Interviewer: The target is a DUF3293 domain-containing protein from Acetobacteraceae, possibly one domain of it: MNARLIRAFRATAYEAEGAVARIGRRSPALDALLARHGVRRAGFITAWNPLSRAMPWGWNDRMQDRLREAVAVRVIGEGWGRGRAWAEHHLLVEGEPARLQGLARRFRQHAIVMVERGRPARLLAA

The starting design is a 65-residue minibinder: DPGSDWSEEEEKEYKRVLKKIKKMVKKIKKARDKDEEKFQKYLKDLKNFLGVPDPLDYDMVLFDD

Here is the predicted structure of the unmutated complex.
């Protein structure tokens, strides 16, 4: 994963249900969301834009539906990862890092953003 | 291959779409600094095809080489 891509991830605001995470930062709102669902950790996961190559939104939506089917009962929120001029839909999915990293690989994603109550959000390679 | 959940049909569509985007970006690059009217048209065509407001970073769209 090249430096430009890492910078793009680190510049992204990851939103689910109104709570925002940024890599390297704690989020009290996200901590509260996790606590409300009784979970310790979750990951922001998308099927949009495999290998970080922009795809049409209709295509992305169909692949996101496939991701939803794969994670069904573990979704605790959804929202958007937003940069300056672009956005990608994400699901916030309860699970251990290794499981979610494996899921990301199935959908050809470079990384996930892990959140844990009381901890800074982390960028994990898939 | 990486997407075990992807059907053969989905894989074919993915490859077809990537090829089309590559061609569109090639036209944008060719027009840039040579024909401003065509440049703006082709940029708008790419934006409309992707369905996003404005892809400011073409490197995010097409280039990881």
């Amino acid at each position: 994963m090249n430096a430009r891509l890492i910078r793009a991830f680190r510049a992204t605001a990851y939103e689910a249900e109104g709570a925002v995470a940024r890599i390297g930062r704690r989020s009290p709102a996200l901590d509260a969301l996790l606590a409300r669902h009784g979970v310790r950790r979750a990951g922001f996961i998308t099927a949009w834009n495999p290998l970080s190559r922009a795809m049409p939104w209709g295509w992305n939506d169909r692949m996101q539906d496939r991701l939803r089917e794969a994670v069904a009962v573990r979704v605790i929120g959804e929202g958007w990862g937003r940069g300056r001029a672009w956005a990608e839909h994400h699901l916030l999915v309860e699970g251990e890092p290794a499981r979610l990293q494996g899921l990301a690989r199935r959908f050809r994603q470079h990384a996930i953003v892990m959140v844990e109550r009381g901890r800074p959000a982390r960028l994990l390679a898939a | 291959d990486p997407g075990s959940d992807w059907s053969e049909e989905e894989e074919k569509e993915y490859k077809r779409v990537l090829k089309k985007i590559k061609k569109m970006v090639k036209k944008i690059k060719k027009a840039r600094d040579k024909d401003e009217e065509k440049f703006q048209k082709y940029l708008k065509d790419l934006k409309n095809f992707l369905g996003v407001p404005d892809p400011l970073d073409y490197d995010m769209v097409l280039f990881d080489d």

Where do they meet?

Designer: Every structure and outcome here is computed, not measured. The binder's two helices and their loops cover a hydrophobic patch formed by target P50, M55, P56, W57 and W59, bordered by arginines including R53, R62, R66, R106 and R108. The binder's long tail reaches target A54, A85 and A8.

Interviewer: Each step edits the working design, the best binder so far. What does D54->E do?

Designer: Binder D54 sits in the tail with no steady target contact. The edit is predicted to be tolerated, and like any edit without a gain, it is not carried forward. Glutamate finds no partner either, though binder S4 picks up a hydrogen bond to target R108.

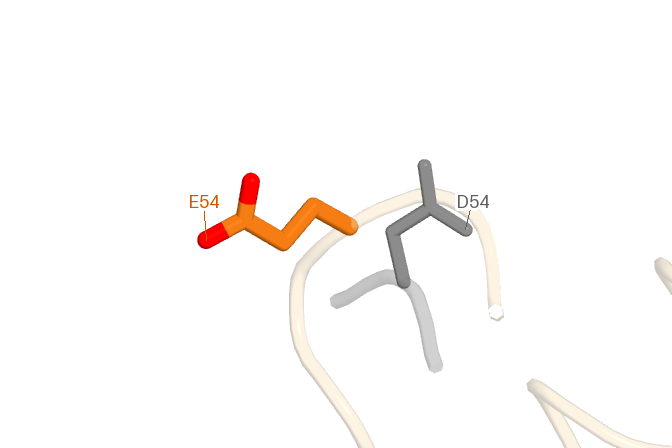
D54->E with the old binder laid onto the new pose, the old side chain gray and the new orange; target residues, blue in close-ups, are too distant to appear. In every panel, a dashed line is a polar contact in that particular model; a bond that most other predictions lack is treated as absent in the text.

Interviewer: What about D33->G with D64->G?

Designer: Both are loop residues: D33 has no lasting contact, while D64 forms a salt bridge with target R53. The prediction is about level. Neither glycine holds the target, so that bridge seems dispensable.

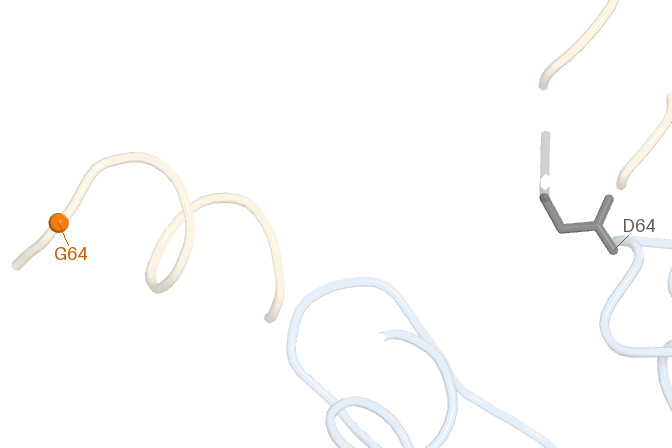
D64->G with the old binder laid onto the new pose and no target residue near enough to draw.

Interviewer: And Y14->V with G51->R?

Designer: Y14, in the first helix, rests against target P50, M55 and W59, while G51, just past the second helix, grazes target W57. The pair is predicted to be damaging, and the binder can no longer be placed reliably. Valine may be too small to cover the patch, but either edit could be responsible.

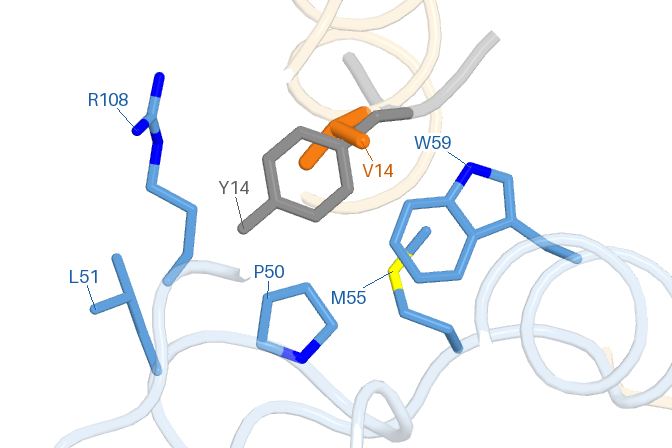
Y14->V with target P50, L51, M55, W59 and R108.

Interviewer: How do W6->F and Y58->V fare?

Designer: W6, in the opening loop, nestles among target P50, W59, M63 and R108; Y58 in the tail has no steady partner. These edits are predicted to be tolerated. Phenylalanine keeps the same neighbors, suggesting that a smaller aromatic ring suffices, and valine stays unengaged.

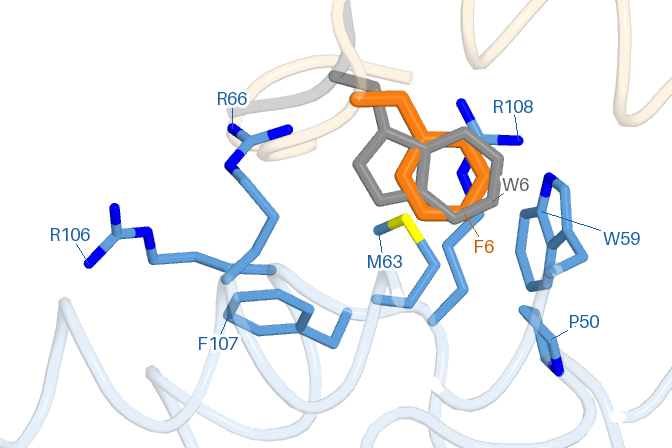
W6->F among target residues including P50, W59, M63 and R108.

Interviewer: E13->K reverses a charge. What happens?

Designer: E13, in the first helix, lies against target W59 and forms a salt bridge with target R62. The prediction hardly moves. Lysine puts a positive charge near that arginine but still leans on the tryptophan, so packing may matter more than charge here.

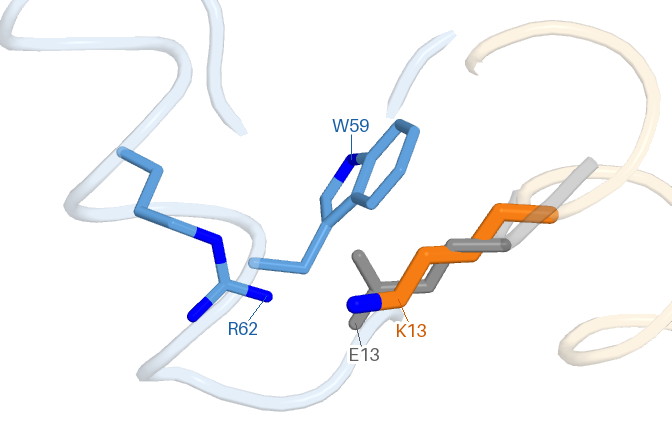
E13->K beside target W59 and R62.

Interviewer: And if E13->K comes with D57->S?

Designer: E13 again starts against target W59 and R62, and D57 in the tail has no stable contact. There is neither a predicted gain nor a loss. Lysine behaves as before and serine only brushes target A85, which again suggests the salt bridge is optional.

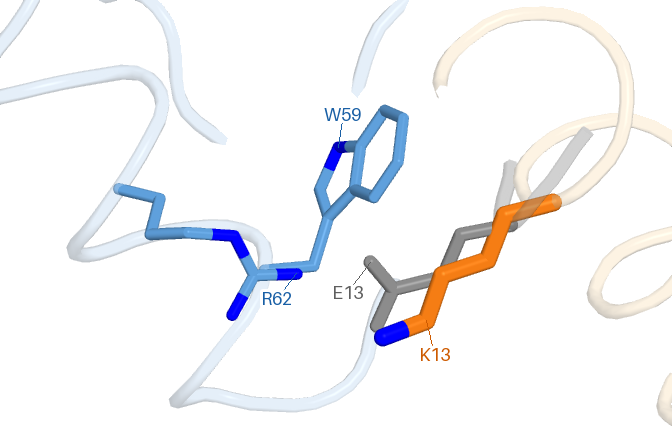
E13->K, made alongside D57->S, with target W59 and R62.

Interviewer: What does L50->P do?

Designer: L50, at the end of the second helix, contacts target A54, M55 and P56, and its backbone hydrogen-bonds to that of target W57. This is a predicted loss, with no dependable bound structure. Proline lacks an amide hydrogen and strains helices, so it could plausibly disturb both the backbone pairing and the packing.

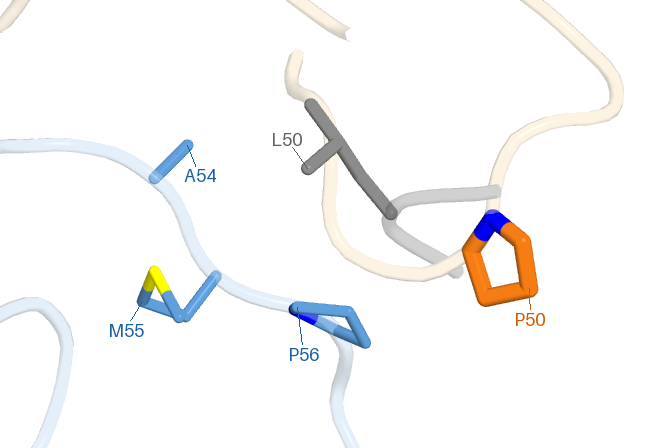
L50->P beside target A54, M55 and P56.

Interviewer: How about G3->F?

Designer: G3, in the opening loop, skims target R106. The edit is predicted to be tolerated. Phenylalanine also only skims it, apparently finding nowhere to bury its ring. Far along the binder, D64 trades target R53 for R4, and binder D65 takes over the vacated salt bridge.

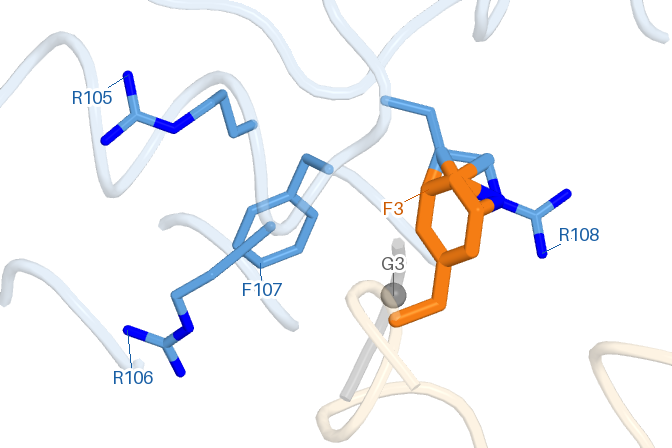
G3->F near target R105, R106, F107 and R108.

Interviewer: What comes of S4->Y with L18->E?

Designer: Loop residue S4 lightly touches target R106, and L18 in the first helix lies against target R53 and M55. The predicted result is essentially unchanged. The tyrosine hydrogen-bonds to target R66 and covers R106 and F107, while the glutamate forms a salt bridge with target R53. However, binder D5 loses its links to target R66 and R106, so the changes may cancel.

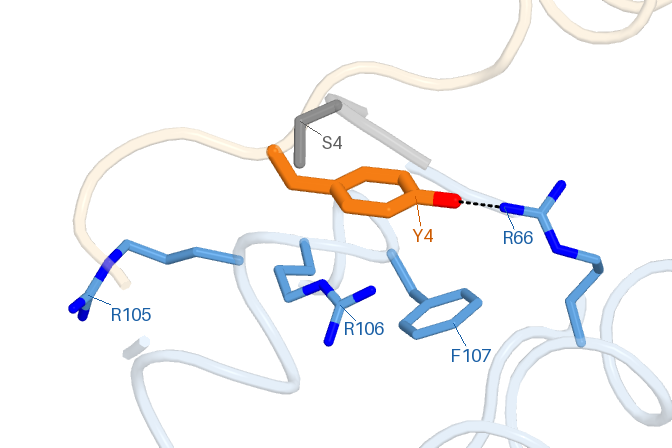
S4->Y with target R66, R105, R106 and F107.

Interviewer: And D54->Y?

Designer: The aspartate, as before, has no steady partner. This edit is predicted to be advantageous and enters the working design. Tyrosine settles against W86, on a target strand, probably supplying an aromatic surface that neither acid offers. The hydrogen bond from binder S4 to target R108 also appears, but it accompanies glutamate too, without benefit.

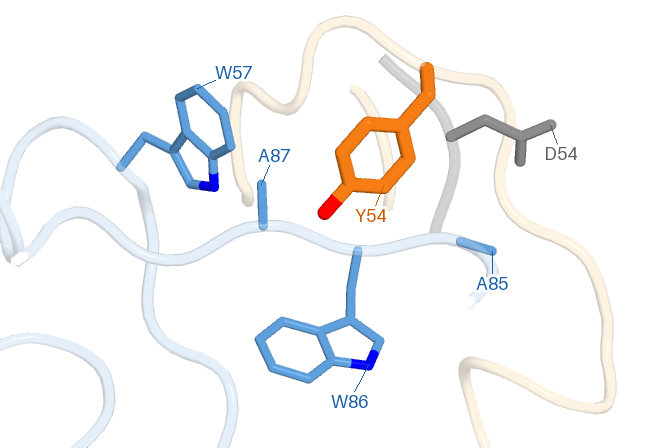
D54->Y with target W57, A85, W86 and A87, the old binder laid onto the new pose.

Interviewer: What does F63->R do to that design?

Designer: F63, near the tail's tip, just reaches target W86. The swap is predicted to be tolerated, although arginine brings a like charge near target R4 and binder S4 loses its hydrogen bond. Perhaps the tip is loose enough to accommodate it.

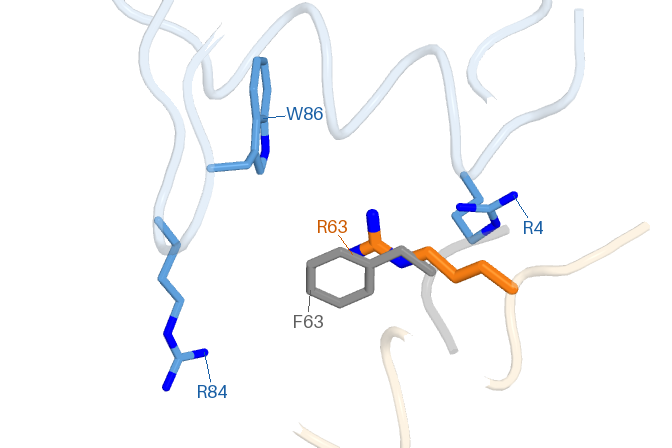
F63->R with target R4, R84 and W86.

Interviewer: And Y54->L?

Designer: Y54 rests on target W86. Replacing it gives a predicted loss. Leucine scarcely reaches the tryptophan, and binder S4 lets go of target R108. Hydrophobicity alone seems insufficient; the ring's reach and flat face probably count.

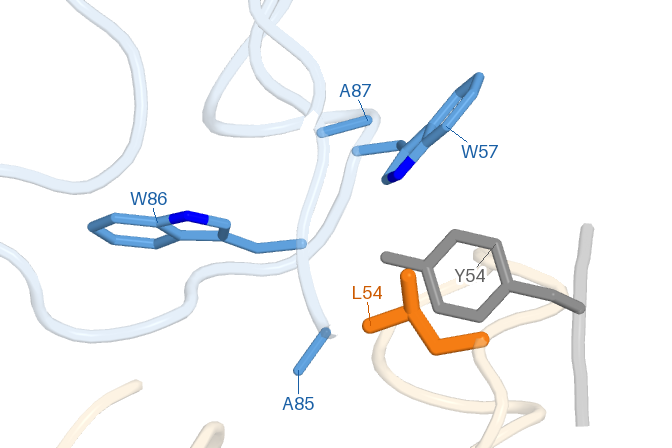
Y54->L with target W57, A85, W86 and A87.

Interviewer: How does D5->T fare?

Designer: D5, in the opening loop, forms a salt bridge with target R106. The prediction stays about the same. Threonine makes no lasting contact, so this looks like another expendable charge pair, perhaps because water competes for it.

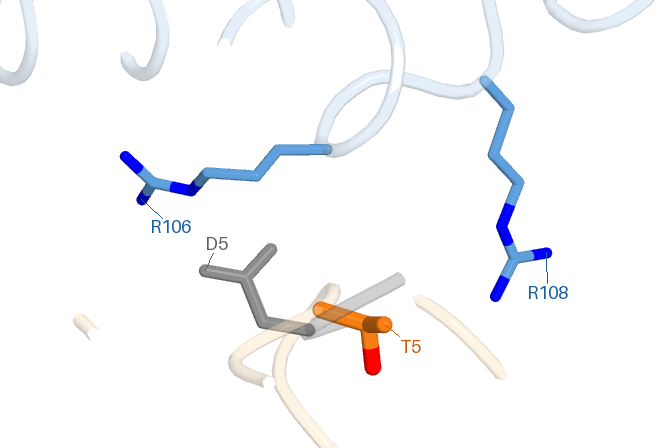
D5->T near target R106 and R108.

Interviewer: What about G51->Y?

Designer: G51 has only glancing contact with target W57. The predicted loss is large, and the binder's placement becomes uncertain. Glycine can adopt backbone shapes that other residues resist, which might matter at this helix exit, but there are no reliable contacts to confirm that.

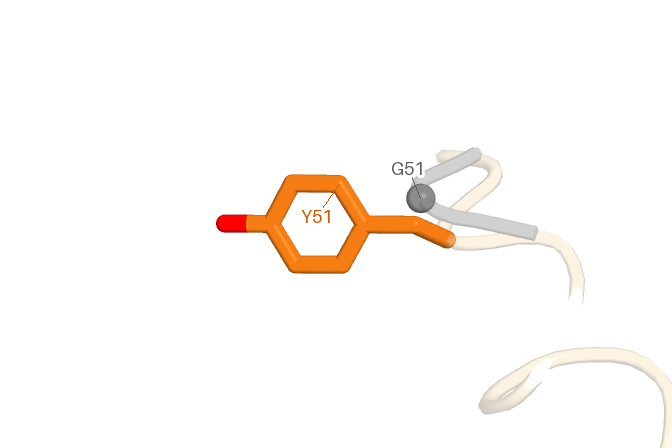
G51->Y, with no target residue close enough to draw.

Interviewer: And W6->F together with D64->G?

Designer: W6 sits among target P50, W59, M63 and R108, while D64 now only grazes target R4 and R53. The combination is predicted to be tolerated. Phenylalanine again preserves the packing, which likely explains it, and glycine has no steady partner.

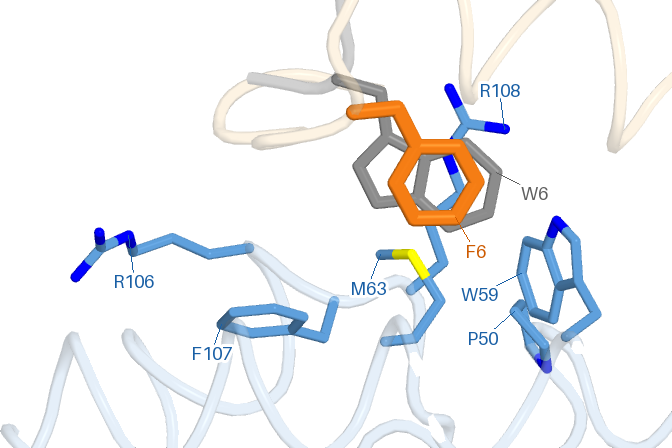
W6->F with target P50, W59, M63, R106, F107 and R108.

Interviewer: What happens with Y14->M?

Designer: Y14 covers target P50, M55 and W59. The edit is predicted to be damaging. Methionine touches the same residues, but binder Y54 slips off target W86 and binder S4 loses target R108. A rigid ring may seat the whole binder better than a flexible chain does.

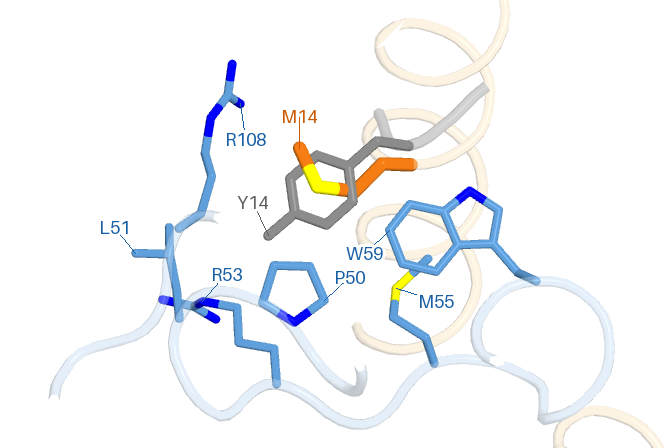
Y14->M among target residues including P50, M55 and W59.

Interviewer: How about G51->Y with D64->A?

Designer: G51 brushes target W57, and D64 brushes target R4 and R53. Together the edits are predicted to be tolerated. Tyrosine lightly touches target P56 and W57, and alanine skims target R53, A54 and W86. These contacts don't explain the contrast with G51->Y alone, but glycine is evidently not a strict requirement there.

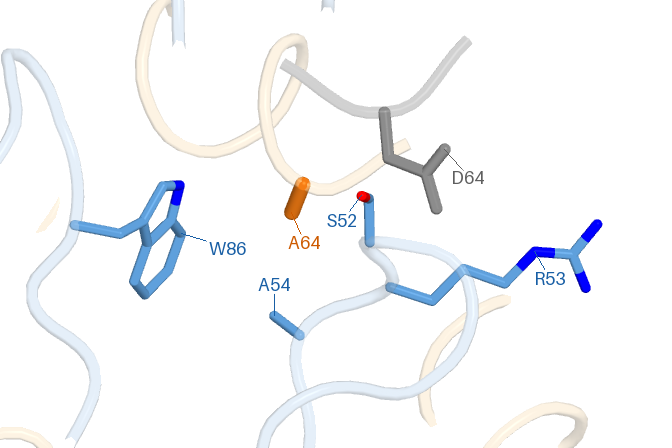
D64->A with target S52, R53, A54 and W86.

Interviewer: And D64->G by itself?

Designer: D64 starts with those same faint contacts to target R4 and R53. This is a predicted gain, so G64 joins Y54 in the working design. Glycine only grazes target S52 and R53, but binder F63 now lies against target R4 and A8. Flexibility may let the tail settle, though that seems to depend on context, since both earlier pairings with this edit come out level.

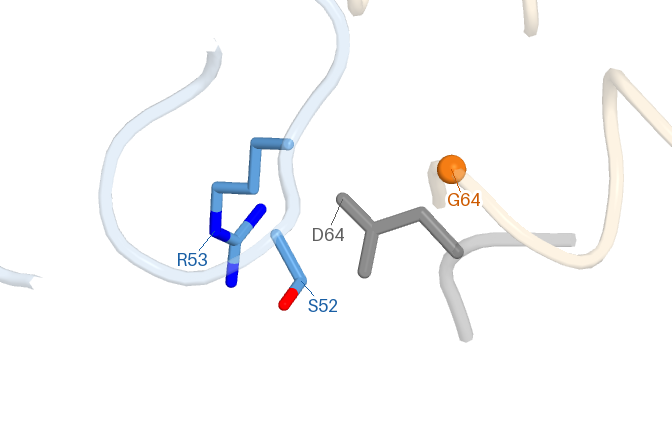
D64->G beside target S52 and R53.

Interviewer: What do L43->Q and F63->I do?

Designer: L43, in the second helix, has no steady target contact. F63 rests on target R4 and A8, with a backbone hydrogen bond to that arginine. The predicted gain is large, and both edits are kept. Glutamine stays off the interface, while isoleucine fits against target R4, L5 and S52 and makes a backbone hydrogen bond to target N2. Binder Y54 adds contact with target A87, binder D57 forms a salt bridge with target R84, and binder D59 replaces L62 in hydrogen-bonding to target R4. The branched side chain may seat the tail better, but neither edit is tested alone.

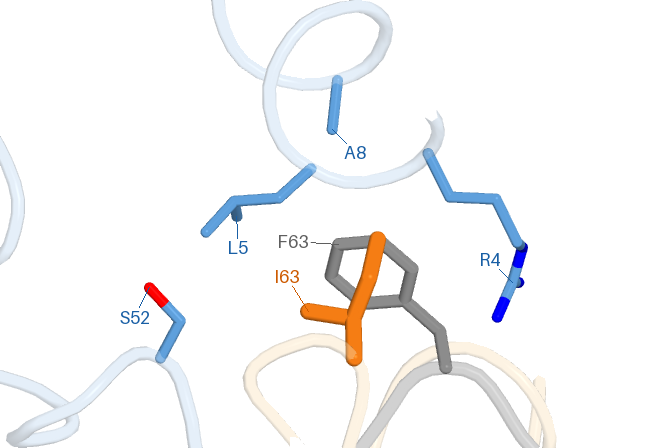
F63->I with target R4, L5, A8 and S52.

Interviewer: Which design ranks best overall?

Designer: The one carrying L43->Q, D54->Y, F63->I and D64->G, with a confidently modelled interface and a large predicted gain over the start: DPGSDWSEEEEKEYKRVLKKIKKMVKKIKKARDKDEEKFQKYQKDLKNFLGVPYPLDYDMVLIGD

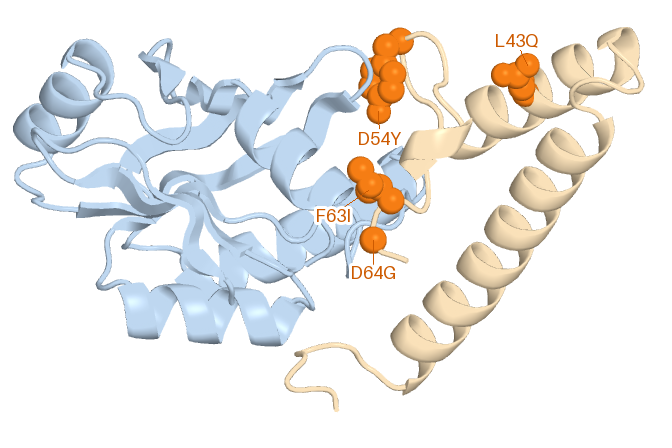
The whole final complex, target pale blue and binder pale orange, with side chains that differ from the start as orange spheres.

Interviewer: So what does this target want from a binder?

Designer: The predictions favor hydrophobic cover over target P50, M55, P56 and W59. On the binder, that means tyrosine at 14, either tryptophan or phenylalanine at 6, and leucine at 50 with its backbone paired to target W57. In the tail, they favor tyrosine at 54 against target W86, glycine at 64, and isoleucine at 63 against target R4, L5 and S52, in company with glutamine at 43.

They argue against methionine at binder position 14, proline at 50, and leucine or an acid at 54. Bulky replacements for binder G51 are risky, though not always damaging. Despite the target's many arginines, the salt bridges from binder D5, E13 and D64 each appear expendable, so well-fitted packing looks more valuable here than any one of those charge pairs.